Designing a nanobody against 3-oxoacyl-[acyl-carrier protein] reductase

How does a binder grip the edge of a β-strand flanked by helices full of charged side chains? Water already serves those polar groups well, so the binder must offer good partners to any that it buries. That is the problem at this site on 3-oxoacyl-[acyl-carrier protein] reductase from leotiomyceta. Everything said here about structures and binding comes from computed predictions rather than measurements.

Our target: MASLEGKVIAVTGAASGIGRAVARECASRNARLALADVQRKQLEEFAKELESEGTEVTATVVDVSDSDSVDRWIGATIDHYGRLDGAANIAGIEGDEKVFLITTRSL

Our starting nanobody: QVKLQQSGGGLVQPGGSLRLSCAASESVPNIDSMGWYRQAPGNQRELVATITSDGSTNYADSVKGRFTISRDNAKNTVYLQMNNLEPGDTAVYYCNLRGEDPWITFISYWGQGTQVTVSS

Predicted starting complex, target first:
Amino acid sequence: MASLEGKVIAVTGAASGIGRAVARECASRNARLALADVQRKQLEEFAKELESEGTEVTATVVDVSDSDSVDRWIGATIDHYGRLDGAANIAGIEGDEKVFLITTRSL
Amino acid sequence: QVKLQQSGGGLVQPGGSLRLSCAASESVPNIDSMGWYRQAPGNQRELVATITSDGSTNYADSVKGRFTISRDNAKNTVYLQMNNLEPGDTAVYYCNLRGEDPWITFISYWGQGTQVTVSS
Repeated sequence: MASLEGKVIAVTGAASGIGRAVARECASRNARLALADVQRKQLEEFAKELESEGTEVTATVVDVSDSDSVDRWIGATIDHYGRLDGAANIAGIEGDEKVFLITTRSL
Repeated sequence: QVKLQQSGGGLVQPGGSLRLSCAASESVPNIDSMGWYRQAPGNQRELVATITSDGSTNYADSVKGRFTISRDNAKNTVYLQMNNLEPGDTAVYYCNLRGEDPWITFISYWGQGTQVTVSS
């Protein structure tokens, strides 16, 4: 099982569904997480859950249709962790197709 | 990036005392709470003590009256004074800081862990 130790993974749609499951899988591989969703309460409760299990996590209320909000979130994520290694863009994706994008910035 | 550095653990006899320290490398804005957790081998991590930004404290029943959490904001440090230690207090102790900033509404930081062993 490939470890994500030391990696920072951003996950949109993280409060529920596929995004939540992707975030939980990344955490199980020792990733540090930057979570985003529009559902503040659900997002914060999930972040608290991951925190209690020892995961380094941030959570931000982000509407992915607002590009300025996304830009600020990504900038803040990189400022906080010093890197961003991948992103899972789950928000707004449902049905027969899933898009999972991982971007690395190790330099 | 904020780093949490822990110190102060070790081996102590029953009835002894230890003071744990956890220093943040820089100020953490808008801290909701600071806390200490512990985890013995084979057990789940459990809360030991918390201190909120207004100074309110909360303790696990098993440590009330024996442990005291405190903080020094000028040094970005949280402490756990542990008195009258018992073998059941043996665990790895982790400090935790939870906060937010204008762009991130939930941030958690964890220390590396400090071993405390209470043995006769």

Numbering runs sequentially along each chain, with no antibody scheme. At the start, the binder's CDR3 loop lies along the target strand, with Thr105, Phe106 and Ser108 making backbone hydrogen bonds to target Ala59 or Val57. A script chooses the swaps, and each design is built from, and compared with, the best design so far.

1. We begin with G99A/T105D. Binder Gly99 has no lasting target contact, while Thr105 hydrogen-bonds to the backbone of target Ala59. The pair is predicted to improve binding and is carried forward. Asp105 keeps the backbone pairing and adds a salt bridge to target Arg40, packing against Thr60 and a hydrogen bond to the Val61 backbone. These plausibly explain the gain, though Ala99, still without a lasting contact, might stiffen the loop.

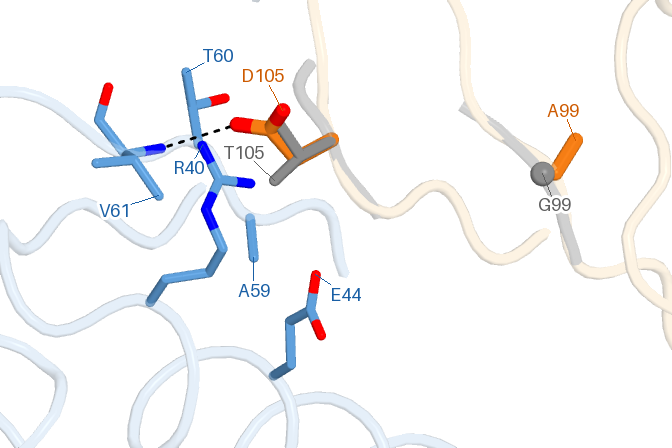
G99A/T105D near target Arg40, Ala59, Thr60 and Val61, with old side chains gray, new ones orange and target residues blue. Throughout, dashed lines are the polar contacts of just the one model drawn; the discussion ignores those that don't recur across predictions.

2. Next comes F106A/Y109N. Binder Phe106 rests against target Ala47, Lys48, Glu51 and Ala59, and Tyr109 against target His80. These swaps are predicted to impair binding severely, and the nanobody cannot be placed reliably. Losing both rings probably removes important packing.

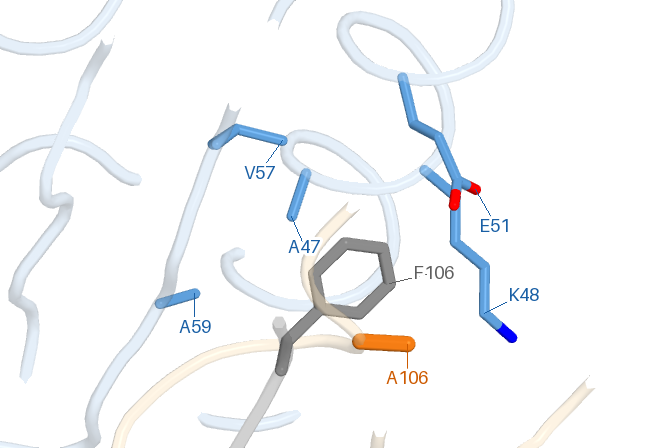
F106A laid onto the earlier pose, with target Ala47, Lys48, Glu51 and Ala59.

3. Consider I104L/S108R. Binder Ile104 touches target Thr58, Ala76 and His80, while Ser108 hydrogen-bonds to target Glu51 and pairs with the Val57 backbone. Predicted binding is greatly impaired. The nanobody sits elsewhere, with Leu104 against target Ile9, Cys26 and Ala87, and Arg108 hydrogen-bonded to target Lys7 and Asp85. The move suggests that the new side chains fit the original site poorly.

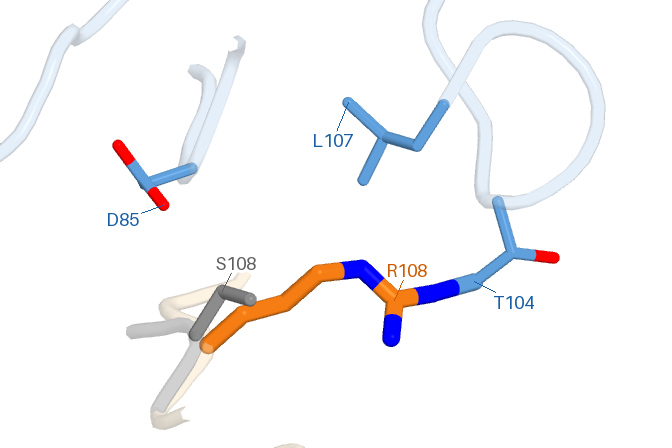
S108R with the old binder laid onto the new pose, near target Asp85, Thr104 and Leu107.

4. I107Q/S108R changes binder Ile107, which touches target Thr58, and the same serine beside target Glu51 and Val57. The combination is predicted to impair binding sharply. Gln107 hydrogen-bonds to target His80 and Arg108 forms a salt bridge with Glu51, but the Val57 pairing disappears, as does binder Asn96's bond to Glu51. The new polar contacts apparently cannot repay those losses.

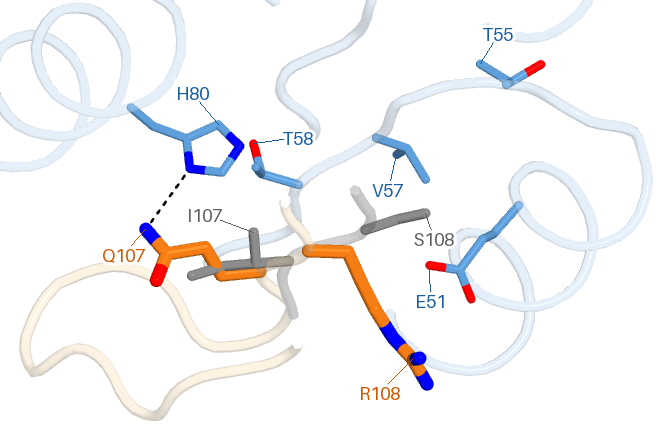
I107Q/S108R with target Glu51, Val57, Thr58 and His80.

5. In W103I/S108N, binder Trp103 only grazes target Thr60, Arg72 and Ala76 beforehand, while Ser108 bonds to Glu51 and Val57. This design is predicted to impair binding. The nanobody relocates, putting Ile103 against target Glu25 and Asn108 beside target Lys7 and Asp85. Asparagine may suit the original strand pairing less well than serine.

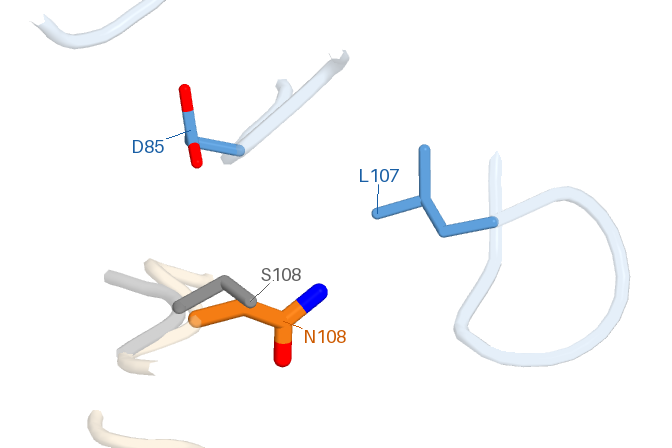
S108N with the old binder laid onto the new pose, near target Asp85 and Leu107.

6. Now take R98Y/I104Q. Binder Arg98 forms a salt bridge with target Glu51 and lies against the like-charged Lys48; Ile104 touches target Thr58, Ala76 and His80. The swaps are predicted to impair binding heavily, and no dependable arrangement emerges. Tyrosine gives up the charge and glutamine makes a nonpolar contact polar, so either could be responsible.

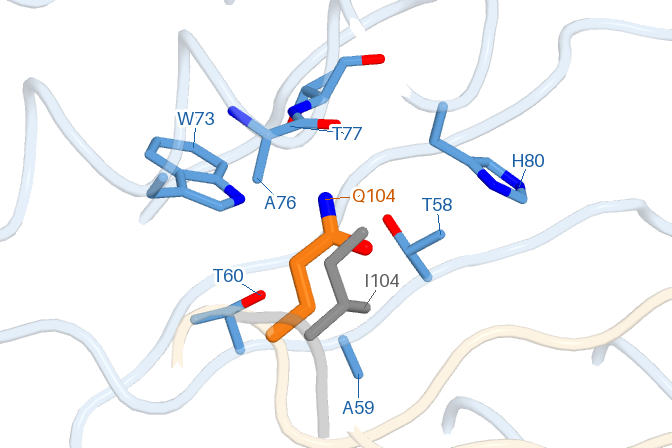
I104Q among target Thr58, Trp73, Ala76 and His80.

7. I104N/S108M replaces the binder isoleucine against target Thr58, Ala76 and His80, and the serine bonded to target Glu51 and Val57. Binding is predicted to be badly impaired. The nanobody's placement is uncertain, so we can only infer that asparagine packs poorly or that methionine crowds the strand.

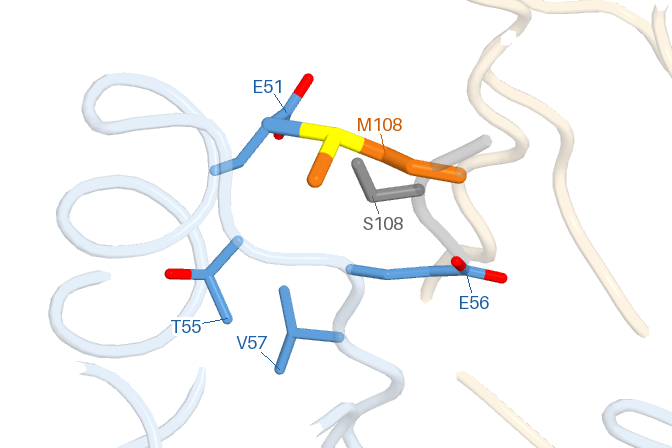
S108M beside target Glu51, Thr55, Glu56 and Val57.

8. R98Y/D105S changes the binder's salt-bridge partners for target Glu51 and Arg40, respectively. The prediction is for strongly impaired binding, with no trustworthy model of the complex. Both designs containing Tyr98 fare poorly, which hints that the Glu51 bridge matters, although neither isolates it.

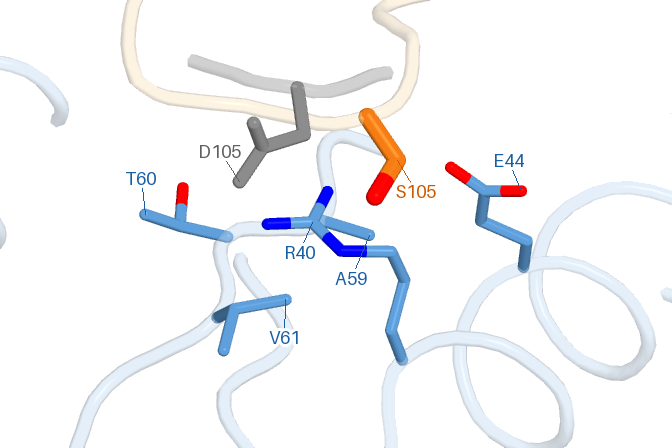
D105S laid onto the earlier pose, with target Arg40, Ala59, Thr60 and Val61.

9. With D105N/S108G, we alter the binder aspartate that bridges to target Arg40 and the serine that bonds to target Glu51 and Val57. Together they are predicted to impair binding greatly. The loop finds another stretch of backbone, pairing Asn105 with target Ala87 and Gly108 with target Asp85. Glycine's flexibility may loosen the original pairing; bulk cannot be the explanation here.

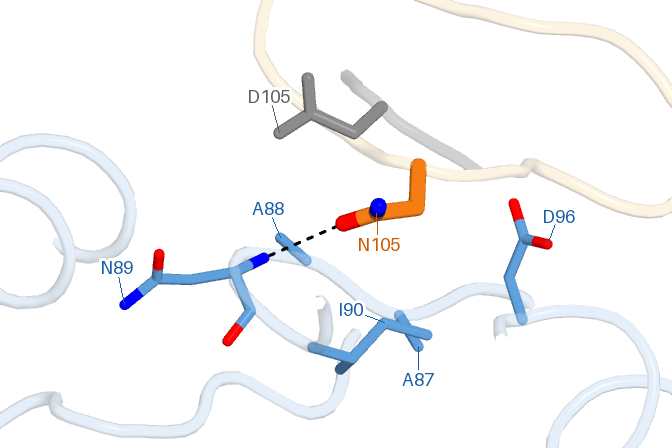
D105N with the old binder laid onto the new pose, near target Ala87, Ala88, Asn89 and Ile90.

10. Next is D101N/D105I. Binder Asp101 has no persistent target contact, while Asp105 engages target Arg40, Ala59, Thr60 and Val61. The design is predicted to improve binding and becomes the best design so far. Ile105 keeps the Ala59 backbone pairing and lies against target Arg40, Glu44 and Ala59, while binder Ser108 gains a hydrogen bond to the target Thr55 backbone. So the Arg40 salt bridge is dispensable. Isoleucine favors strands and may cover the carbon stems of those charged side chains, though Asn101 could also contribute.

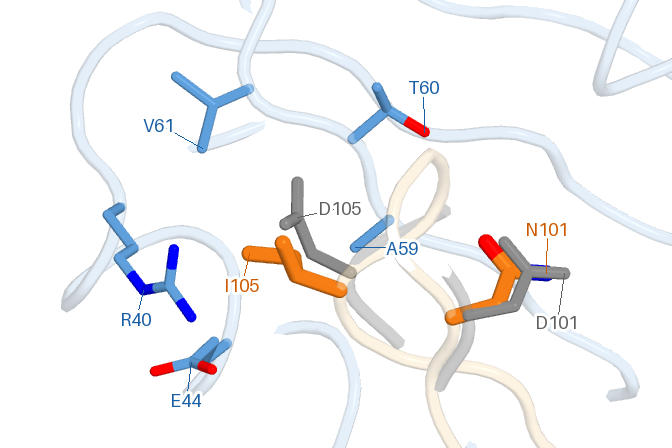
D101N/D105I with target Arg40, Glu44 and Ala59.

11. R98K/S108N changes the binder arginine touching target Lys48 and Glu51, and the serine now bonded to the target backbone at Thr55 and Val57. These swaps are predicted to impair binding severely. Lys98 retains the Glu51 salt bridge and Asn108 still bonds to Thr55 and Val57, but the Lys48 packing and the backbone-to-backbone bond with Val57 are gone. Exact geometry seems to matter even when the chemistry is similar.

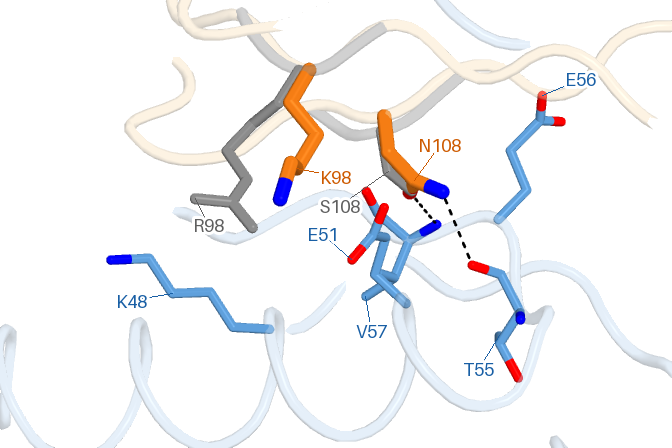
R98K/S108N with target Lys48, Glu51, Thr55 and Val57.

12. Turn to F106L/S108H. Binder Phe106 nestles among target Ala47, Lys48, Glu51, Val57 and Ala59, with Ser108 bonded to Thr55 and Val57 nearby. Predicted binding is sharply impaired, and the nanobody has no clear position. Leucine may fill the ring's space incompletely, or histidine may disturb the strand pairing.

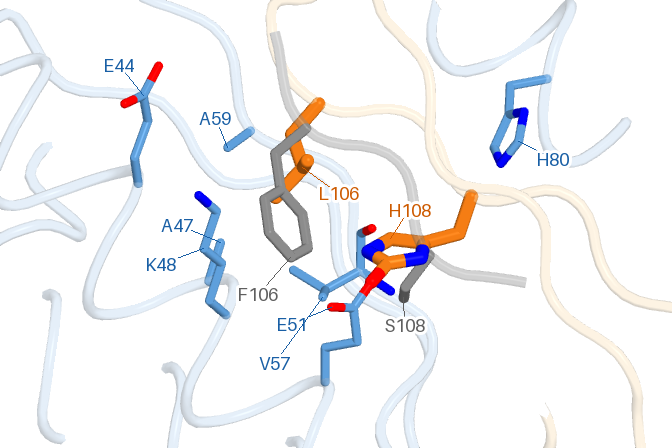
F106L/S108H with target Ala47, Lys48, Glu51, Val57 and Ala59.

13. Now consider E100R/W103D. Binder Glu100 only brushes target Arg40, and Trp103 makes glancing contact with target Thr60 and Ala76. The pair is predicted to improve binding, and both swaps are kept. Arg100 sits near the like-charged Arg40, Asp103 remains marginal, and binder Trp110 loses a hydrogen bond to the target Gly54 backbone. These contacts do not explain the gain.

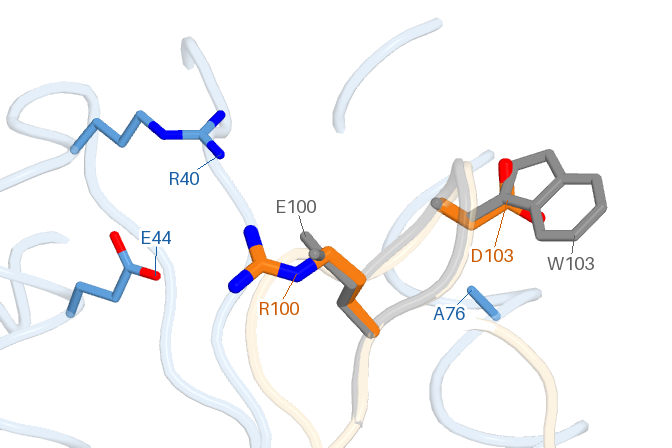
E100R/W103D with target Arg40, Glu44 and Ala76.

14. N96R/S108F changes two binder neighbors of target Glu51: Asn96 hydrogen-bonds to it, and Ser108 leans on it while bonding to the target backbone. The design is predicted to impair binding heavily, leaving the binding geometry unresolved. Arginine could complement the glutamate, but two large side chains probably overcrowd this spot.

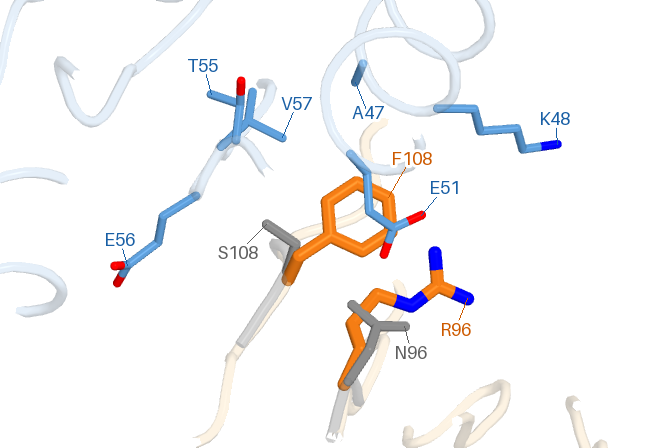
N96R/S108F laid onto the earlier pose, with target Lys48, Glu51, Thr55 and Val57.

15. I105N/F106R replaces binder Ile105, against target Arg40 and Ala59, and Phe106, between the target's Ala47 helix and the strand. Binding is predicted to be greatly impaired. Both new residues keep their Ala59 backbone bonds, and Arg106 forms salt bridges with target Glu44 and Glu51. However, packing against Ala47 and Val57 is lost, along with binder Asn96's bond to Glu51. Nonpolar packing appears more valuable here than added charge pairs.

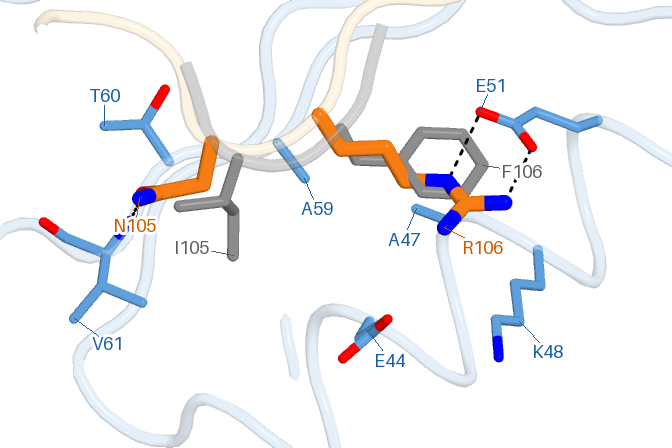
I105N/F106R with target Glu44, Ala47, Glu51 and Ala59.

16. Then comes N96Y/I107Q. Binder Asn96 hydrogen-bonds to target Glu51, and Ile107 touches target Thr58. The swaps are predicted to impair binding. Tyr96 merely rests against Glu51, while binder Gln107 and Tyr109 hydrogen-bond to target His80. Those additions seem not to offset the lost Glu51 bond and Thr58 packing.

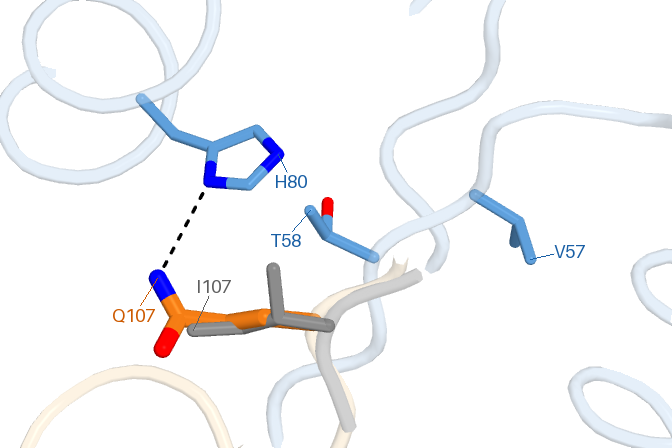
I107Q beside target Val57, Thr58 and His80.

The best design overall is design 13, which carries G99A/E100R/D101N/W103D/T105I relative to the start. These swaps are predicted to improve binding greatly, and the interface is modelled with confidence.

Its sequence: QVKLQQSGGGLVQPGGSLRLSCAASESVPNIDSMGWYRQAPGNQRELVATITSDGSTNYADSVKGRFTISRDNAKNTVYLQMNNLEPGDTAVYYCNLRARNPDIIFISYWGQGTQVTVSS

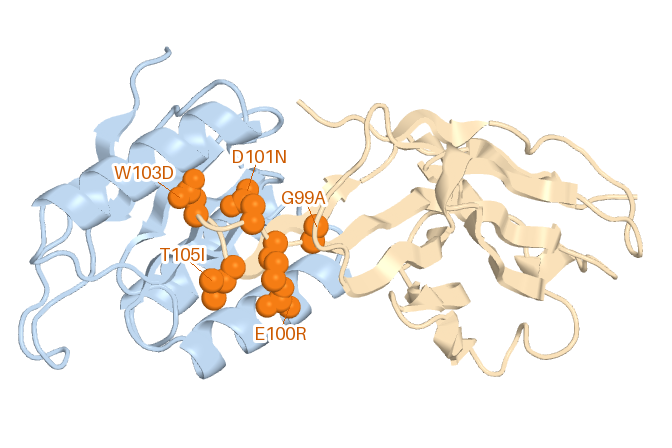
The whole final complex, with the target pale blue, the binder pale orange and side chains that differ from the start as orange spheres.

So what does this target want? The predictions favor a CDR3 that pairs with the target backbone at Val57 and Ala59 and surrounds those bonds with nonpolar side chains. Binder Ile104 covers target Thr58 and Ala76, Ile107 also meets Thr58, and the Phe106 ring fits between helix and strand. At binder position 105, aspartate can pair with target Arg40, but the preferred design packs isoleucine there.

Around target Glu51, the predictions favor a precise polar arrangement on the binder: Asn96 for a hydrogen bond, Arg98 for a salt bridge, and a small Ser108 bonding to the nearby target backbone. Framework residues Tyr37, Arg45 and Trp110 add packing around target Ser52 and Gly54, while binder positions 99, 100, 101 and 103 make little contact and accept some change.

The predictions argue against replacing Ser108, removing the Phe106 ring, or trading strand pairing and nonpolar packing for extra polar contacts. Because every design changes two residues at once, these preferences for individual positions remain inferences.